Engineer: The target is a TetR/AcrR family transcriptional regulator from Bacillota: MKYDTNKKMTKFAERTLKEFAKILFWTLKTKPLEKITINELCEKANYPRATFYNYFDDINDLLNYCWQRIASDMVVDNYDSLTPEKRPYILFERCYDYLNGYRDNIAKIMTHNTNDGRFAESLRKYIRQQIYTILVTCPPSKKYQLSYDQMSEHYANTIHMILDWSFIRKNQMDKEEAMEALRYLIGGIQ

The starting antibody Fv is: VH: EVKLVESGGGLVQPGGSLKLSCAASGISLRRDTMSWVRQTPEKRLEWVAYIESDGSETYYPDTVKGRFTISRDNAKNSLYLQMSSLRSEDTAMYYCARSPDSPLFFQSMDVWGAGTTVTVSS VL: DIQMTQSPSSLSASLGGKVTITCKASQDLVFGAAWYQHKPGKGPRLLIQYDFKLQPDIPSRFTGSGSGRDYSFSISNLEPEDIAIYYCLQDQGSFTFGGGTQLEIK

In silico complex, binder last:
């Protein structure tokens, strides 16, 4: 994201960024990410294309901004006071509760944006990057046999799979089932 | 079950000032955008102020810009509207309202208080 | 700013009947319109969100439809508790309410 730190431009830019994000996610309910163009987003937002390029290199850059916005809604109060062993489960529970409130929107988006598409790939990549940062800044006490790159990919794919079974597939997992699946898949070898 | 309670309304003379408060309970407001909306005696609803979840941006219609200031204190779970240079047309029931602030889940104002009355009369 | 023209300003209908309220926007709406109910002594209540999404605990006899500039809101099987003022809203850029419709039931 090429966002400028100028305070007055930052304040104006934040409203513009939020409008593009809202319109992107609105449009995702009716078509796959691959079919959405910058021109279409600008027309709906009533901004010229130059305005989009002041803030984003492409739609993937905009989508990464959207992930950051969504993740900021899932922050756990008193996170730093939790033991490192509890943090993944508390974070996932918060994520589940957040997404559970918006099942209809998720279902509409995923109707057009399947797991093998660019939307799902962007989400997995974002999750992997967040987990990698956590592993580097707050290393676990138990030494892994795999690199942090490999472990972050494993955890990101596991989380994405559990979310798919919780919100997309038939016979969806409830929160307790999803939490048990997470414990089994990431904590069972302990 | 967010609950919003407004206070601080009353009778003032034209040119006077009032500060309205809105206290939230049942949930933290930290992640919500907040607004003040008024209902006029003619039963029209008018948006009068908007503030982002972190307080970084505020917006006002021209009818109140420069006279009204919205602010928030997330530690106290509270929202405020400082009104100055009040006019008779500012007479209304004033409501605070919240909206979730997420691109995935943007919604209109979904939780409202019961309102506080402001009367501007000489 | 986008203007919302709501019609009619008042309605009278029989119990069990159906009413329809319309809003016309001054330009095409990307998100569409939301619909509110307002009763004396209470805050406005969101009934229908964008995508004509019915809010939790709102009966299915409340419906919304529309596209572009033209939006409609209907209440079927009218009940006494439906006596209220109804408003449409758009929030694309700024918040703009329709002028309101007072519903009476005879």
């Amino acid at each position: 994201m090429k966002y400028d730190t100028n305070k007055k431009m930052t304040k104006f830019a934040e409203r513009t960024l939020k409008e593009f994000a809202k319109i992107l996610f609105w449009t995702l309910k009716t078509k796959p990410l691959e079919k959405i163009t910058i021109n279409e987003l600008c027309e709906k937002a009533n901004y010229p294309r130059a305005t989009f390029y002041n803030y984003f290199d492409d739609i993937n850059d905009l989508l990464n901004y959207c992930w950051q916005r969504i993740a900021s809604d899932m922050v756990v109060d008193n996170y730093d006071s939790l033991t490192p062993e509890k943090r993944p489960y508390i974070l996932f529970e918060r994520c589940y509760d957040y997404l559970n409130g918006y099942r209809d929107n998720i279902a509409k988006i995923m109707t057009h944006n399947t797991n093998d598409g660019r939307f799902a790939e962007s989400l997995r990549k974002y999750i992997r990057q967040q987990i990698y940062t956590i592993l580097v800044t707050c290393p676990p006490s138990k030494k892994y046999q795999l690199s942090y790159d490999q472990m972050s990919e494993h955890y990101a794919n596991t989380i994405h799979m559990i979310l798919d079974w919780s919100f997309i597939r038939k016979n969806q997992m409830d929160k307790e089932e999803a939490m048990e699946a997470l414990r089994y898949l990431i904590g069972g070898i302990q | 079950e967010v609950k919003l309670v407004e206070s601080g309304g009353g009778l003032v003379q034209p040119g006077g000032s009032l500060k309205l408060s809105c206290a939230a309970s049942g949930i933290s407001l930290r992640r919500d955008t907040m607004s003040w909306v008024r209902q006029t005696p003619e039963k029209r609803l008018e948006w009068v102020a908007y503030i982002e979840s972190d307080g970084s941006e505020t917006y006002y219609p021209d009818t109140v810009k420069g006279r009204f200031t919205i602010s928030r204190d997330n530690a106290k779970n509270s929202l405020y509207l400082q009104m100055s240079s009040l006019r008779s047309e500012d007479t209304a029931m004033y409501y605070c309202a919240r909206s979730p602030d997420s691109p995935l889940f943007f919604q209109s104002m979904d939780v409202w208080g019961a309102g506080t009355t402001v009367t501007v009369s000489s | 700013d986008i203007q919302m023209t709501q019609s009619p300003s008042s309605l009278s209908a029989s119990l069990g009947g159906k009413v329809t309220i319309t809003c016309k926007a001054s330009q095409d709406l990307v998100f569409g319109a939301a619909w509110y109910q307002h009763k004396p002594g209470k805050g406005p209540r969101l009934l229908i969100q964008y995508d004509f999404k019915l809010q939790p605990d709102i009966p299915s006899r409340f419906t919304g439809s529309g596209s572009g500039r033209d939006y409609s809101f209907s209440i079927s099987n009218l009940e006494p508790e439906d006596i209220a003022i109804y408003y449409c809203l758009q929030d694309q850029g700024s918040f703009t309410f329709g002028g309101g419709t007072q519903l009476e039931i005879k």

How does it sit?

Analyst: Heavy-chain CDR-H3 lays hydrophobic side chains against target F25, I70 and Y102, while CDR-H2 faces the charged K11, E14, R15 and K18. The light-chain loops gather around target W26. Every structure and outcome here comes from prediction, not experiment. Numbering is sequential along each chain, and residues without a heavy-chain or light-chain label are the target's.

Engineer: What do heavy-chain S56→W and F105→L do?

Analyst: The modelled interface holds level. In CDR-H2, tryptophan trades a hydrogen bond to E14 for packing on K8. In CDR-H3, leucine keeps Y102 but lets go of Y98, N105 and I106, so a smaller hydrophobe seems tolerable.

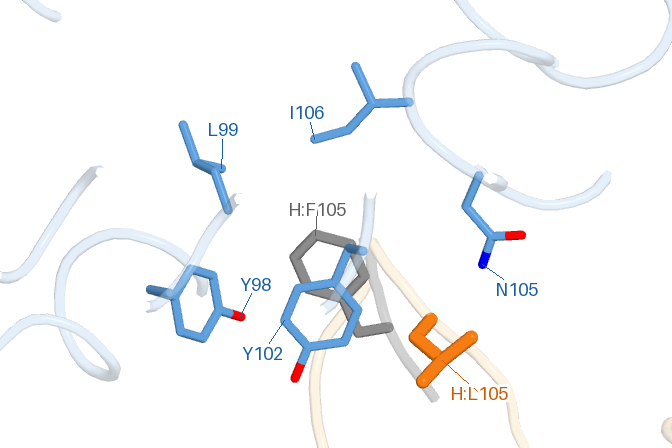
Heavy-chain F105→L near Y98, Y102 and N105, with the old side chain gray, the new orange and target residues blue. Each close-up shows one of several predicted models, with close polar atoms joined by dashes; the discussion ignores those that don't recur across predictions.

Engineer: And heavy-chain F105→Y with light-chain S94→D?

Analyst: Predicted binding is essentially unchanged. Tyrosine, like leucine, retains only the Y102 packing. The CDR-L3 aspartate grazes R15, as serine does, without forming a salt bridge.

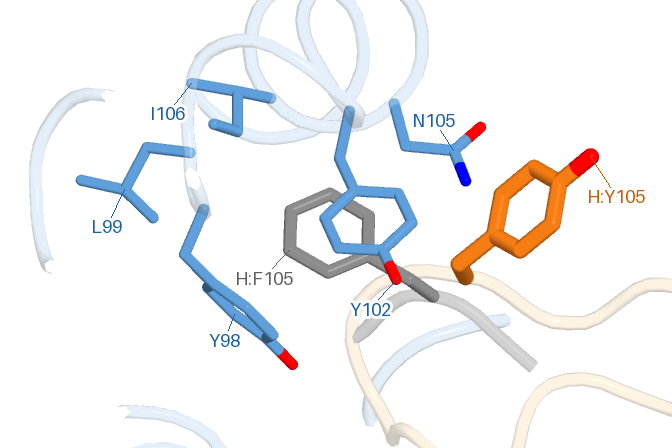
Heavy-chain F105→Y beside Y98, Y102 and N105.

Engineer: How about heavy-chain G55→L and L104→V?

Analyst: That is a predicted gain, and it becomes the baseline. Valine in CDR-H3 keeps F25 and I70 and adds C66, though a backbone hydrogen bond to N105 goes. The CDR-H2 leucine merely brushes E14. The pose shifts, pairing heavy-chain E57 with K11 and breaking heavy-chain D101's salt bridges. The compact valine may seat the loop better, but neither replacement is isolated.

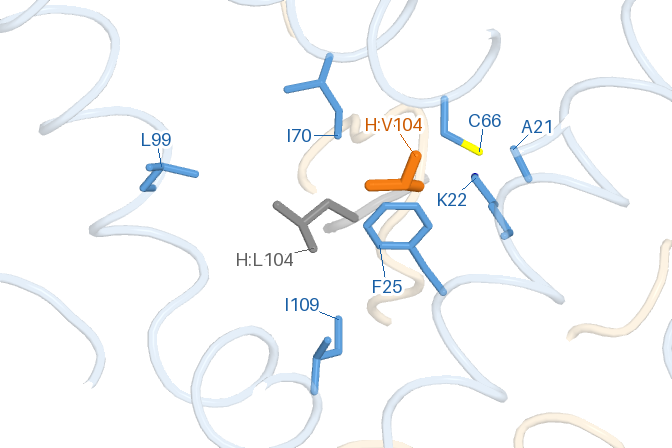
Heavy-chain L104→V among F25, C66 and I70.

Engineer: What about heavy-chain S102→E and light-chain F31→V?

Analyst: There is no clear predicted change. The CDR-H3 glutamate adds hydrogen bonds with Y102 and, through backbone, R69. The smaller CDR-L1 valine keeps K22 and W26 but loses I23. The pose moves and the K11 salt bridge breaks, perhaps cancelling the additions.

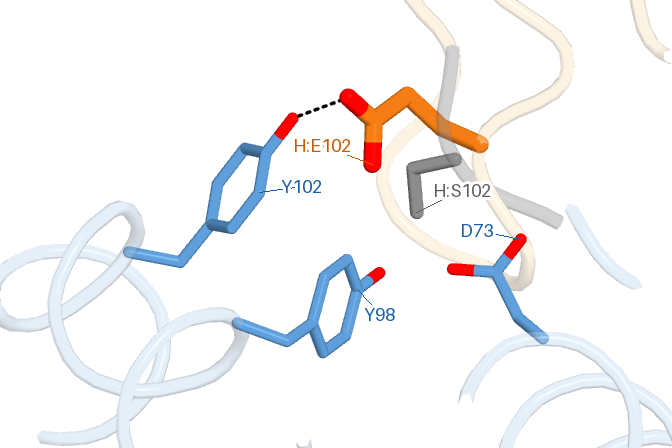
Heavy-chain S102→E near D73, Y98 and Y102.

Engineer: Suppose we take heavy-chain R30→S and E57→S?

Analyst: The modelled complex is about as stable. CDR-H1 loses its salt bridge to D77, and CDR-H2 exchanges those to K11 and R15 for a hydrogen bond to E14. These ion pairs appear dispensable, possibly because water competes for them.

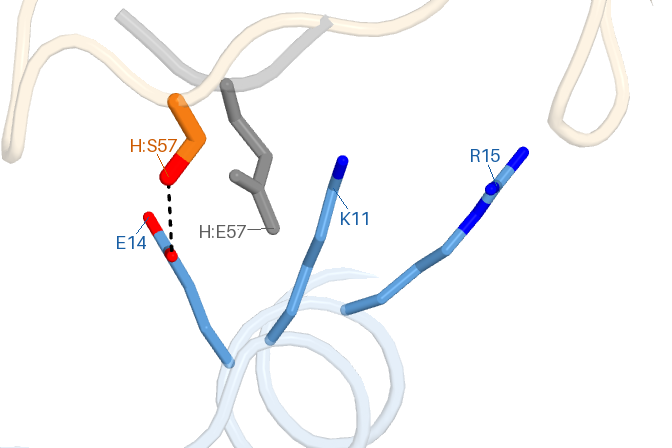
Heavy-chain E57→S beside K11, E14 and R15.

Engineer: Within CDR-H3, what of heavy-chain P100→L and D101→Y?

Analyst: Neither a gain nor a loss is predicted. Both original residues barely reach the target. Leucine now packs on Y102, while tyrosine rests on D73 and hydrogen-bonds to R69. The contacts don't explain why this brings no benefit.

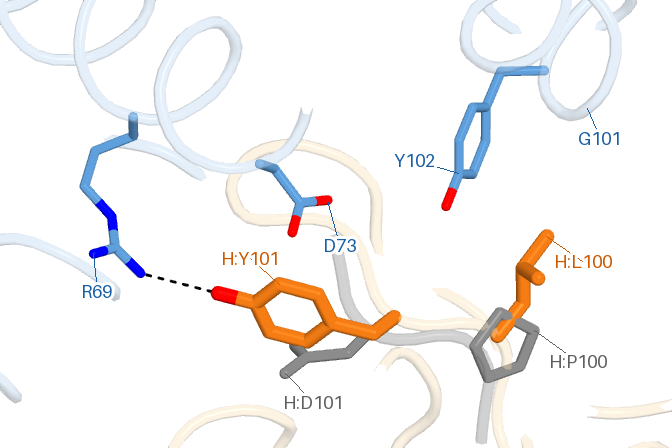
Heavy-chain P100→L and D101→Y near R69, D73 and Y102.

Engineer: How do heavy-chain V104→S and light-chain V30→F fare?

Analyst: The modelled interface deteriorates sharply. Serine still touches F25 and I70 but loses C66, and it puts a hydroxyl in a greasy site that accepts leucine or valine. Phenylalanine in CDR-L1 packs on I23 and W26 but forfeits the backbone hydrogen bond to W26. Burying a polar group is a plausible cost, though either replacement could be responsible.

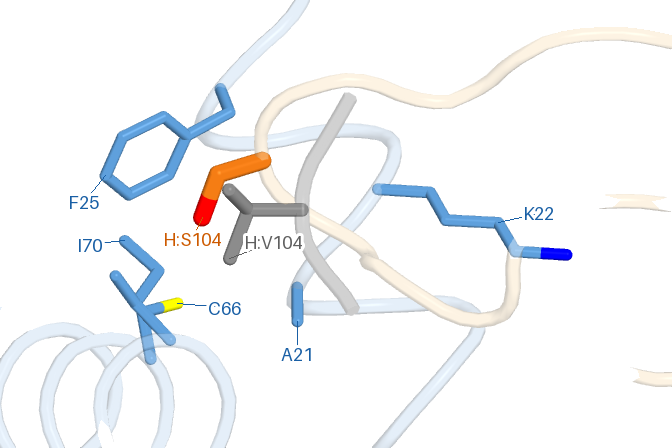
Heavy-chain V104→S among F25, C66 and I70.

Engineer: What happens with heavy-chain E52→S and F105→K?

Analyst: They are predicted to weaken binding. The CDR-H2 serine swaps a salt bridge with K18 for a hydrogen bond to E14. Lysine pairs with D73 but leaves F25, N105 and I109, and the pose shifts. The new ion pair may not repay the lost hydrophobic packing.

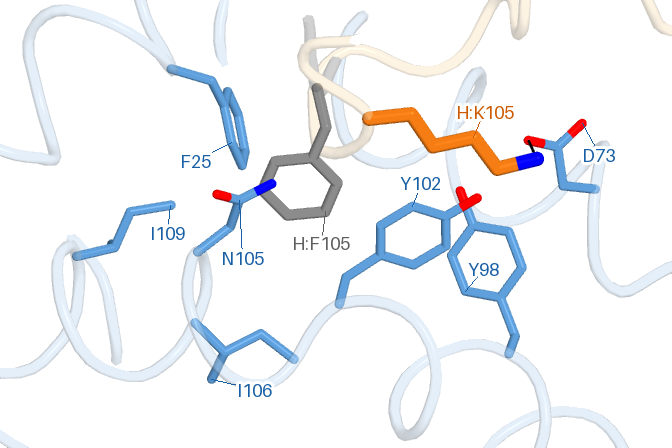
Heavy-chain F105→K near F25, D73, Y102 and I109.

Engineer: In CDR-L2, what about light-chain D51→W and K53→H?

Analyst: This variant roughly matches the baseline in the predictions. Tryptophan stays on W26 but gives up salt bridges to K29 and K108, while histidine keeps D104 and adds N105. A new salt bridge between heavy-chain D101 and K18 may compensate.

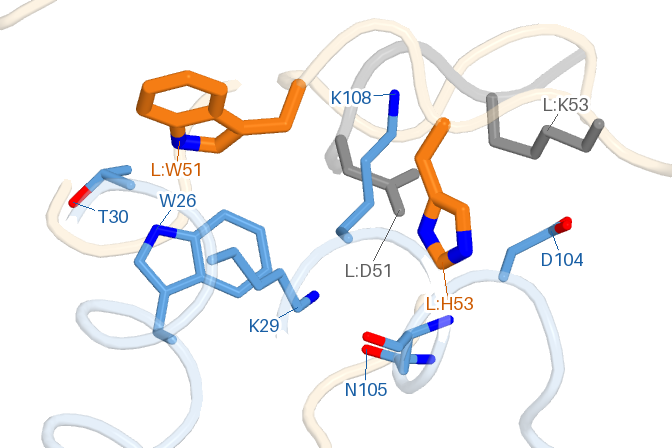
Light-chain D51→W and K53→H near W26, K29, D104 and K108.

Engineer: And heavy-chain Q107→E with light-chain F31→Y?

Analyst: The pair is predicted to stabilize the complex and becomes the baseline. The CDR-H3 glutamate keeps Y102 and gains a hydrogen bond to N105, whose amide suits a carboxylate acceptor. Tyrosine preserves aromatic packing on I23 and W26 but loses K22. The new bond may help, although the credit cannot be divided.

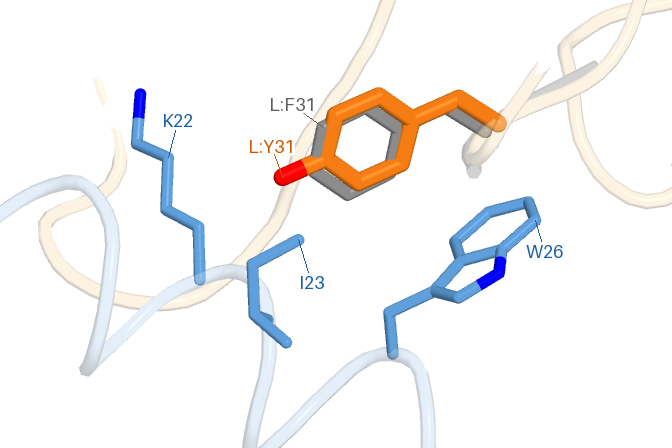
Light-chain F31→Y beside K22, I23 and W26.

Engineer: What comes of heavy-chain Y59→W and F105→E?

Analyst: A large predicted loss. The CDR-H2 tryptophan still packs on R15 but lacks tyrosine's hydrogen bond. Glutamate loses F25 and I109, and the pose shifts. Together with the lysine variant, this suggests charge is unwelcome at heavy-chain 105, though both variants also alter CDR-H2.

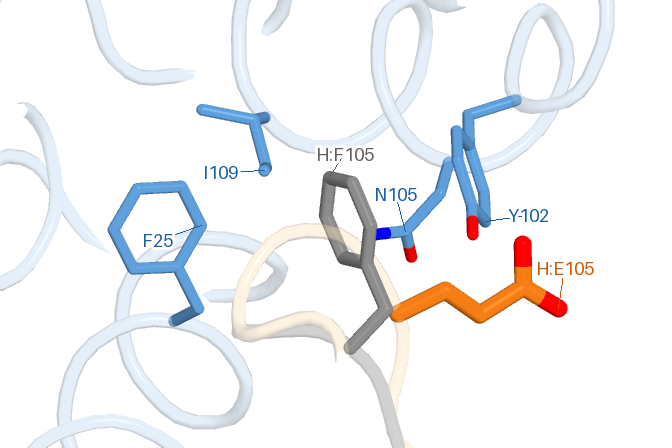
Heavy-chain F105→E among F25, Y102, N105 and I109.

Engineer: How about heavy-chain E57→D and light-chain V30→I?

Analyst: The modelled interface stays much the same. Aspartate keeps the K11 salt bridge and adds one to R15. Isoleucine preserves valine's packing on K44 and backbone bond to W26, as suits such conservative chemistry.

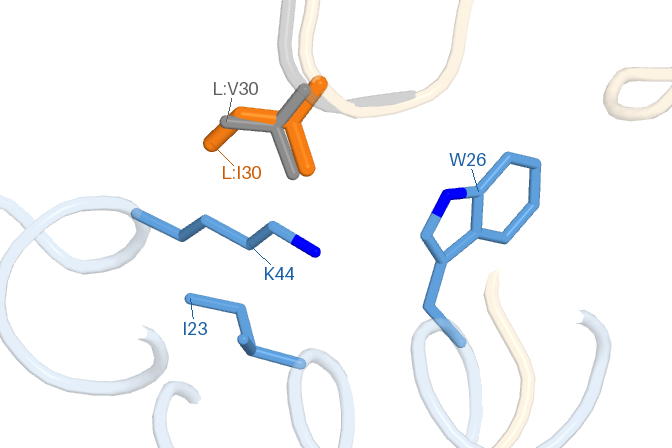
Light-chain V30→I near I23, W26 and K44.

Engineer: And light-chain V30→I alongside light-chain G93→K?

Analyst: Predicted binding again holds steady. Isoleucine keeps the W26 bond, this time without K44. In CDR-L3, neither glycine nor lysine makes lasting contact, so the added charge seems to find no partner.

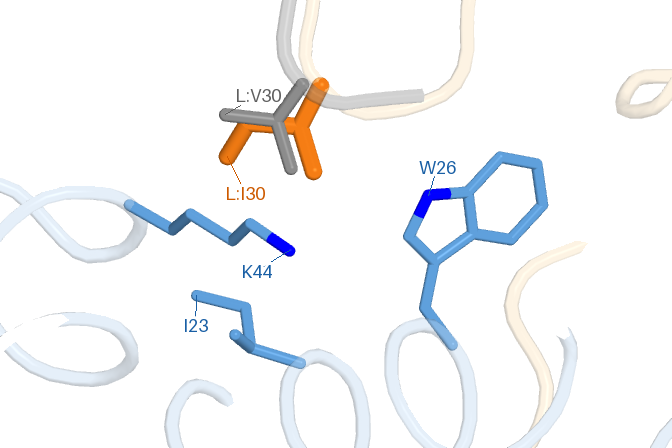
Light-chain V30→I with I23, W26 and K44.

Engineer: What do heavy-chain D54→L and light-chain Y50→G give?

Analyst: The modelled interface improves, making this the baseline. Leucine in CDR-H2 has no stable contact, but it removes a negative charge near E14. Glycine in CDR-L2 largely vacates W26, where heavy-chain F106 now packs, and heavy-chain D101 gains a salt bridge to K22. Reduced repulsion, extra room around W26, or both could explain it.

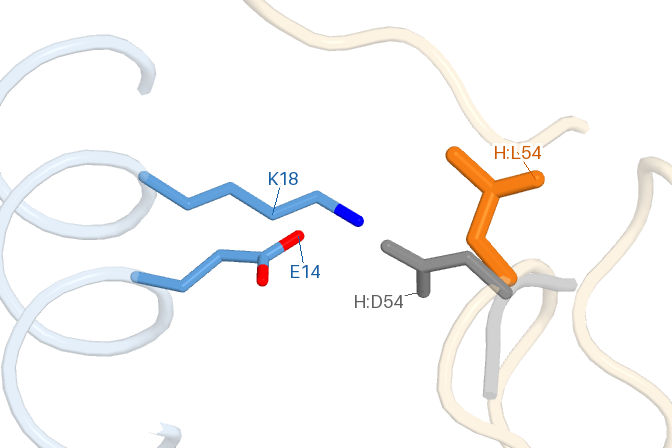
Heavy-chain D54→L near E14 and K18.

Engineer: Which design is best overall?

Analyst: That last variant, a large predicted gain over the start, with a confidently modelled interface. It carries heavy-chain D54→L, G55→L, L104→V and Q107→E, plus light-chain F31→Y and Y50→G: VH: EVKLVESGGGLVQPGGSLKLSCAASGISLRRDTMSWVRQTPEKRLEWVAYIESLLSETYYPDTVKGRFTISRDNAKNSLYLQMSSLRSEDTAMYYCARSPDSPVFFESMDVWGAGTTVTVSS VL: DIQMTQSPSSLSASLGGKVTITCKASQDLVYGAAWYQHKPGKGPRLLIQGDFKLQPDIPSRFTGSGSGRDYSFSISNLEPEDIAIYYCLQDQGSFTFGGGTQLEIK

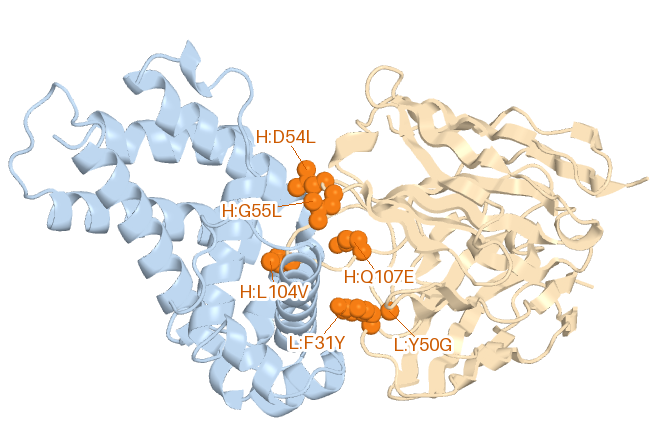
The final complex, with the target pale blue, the binder pale orange and side chains differing from the start as orange spheres.

Engineer: So what does this target want from a binder?

Analyst: The predictions favor a hydrophobic CDR-H3 tip: heavy-chain P103 on I70, a compact nonpolar heavy-chain 104 against F25, C66 and I70, and an uncharged, bulky heavy-chain 105 on Y102. Beside them, heavy-chain E107 supplies an acceptor for N105. W26 takes aromatic packing from heavy-chain F106 and light-chain Y31, plus a backbone bond from valine or isoleucine at light-chain 30. Acidic residues suit the surrounding lysines, but several of those salt bridges look replaceable.

The predictions lean against a polar heavy-chain 104, a charged heavy-chain 105 and an acid at heavy-chain 54 near E14. A large ring at light-chain 30 and losing heavy-chain Y59's bond to R15 are also suspect. All these preferences are inferred from paired replacements.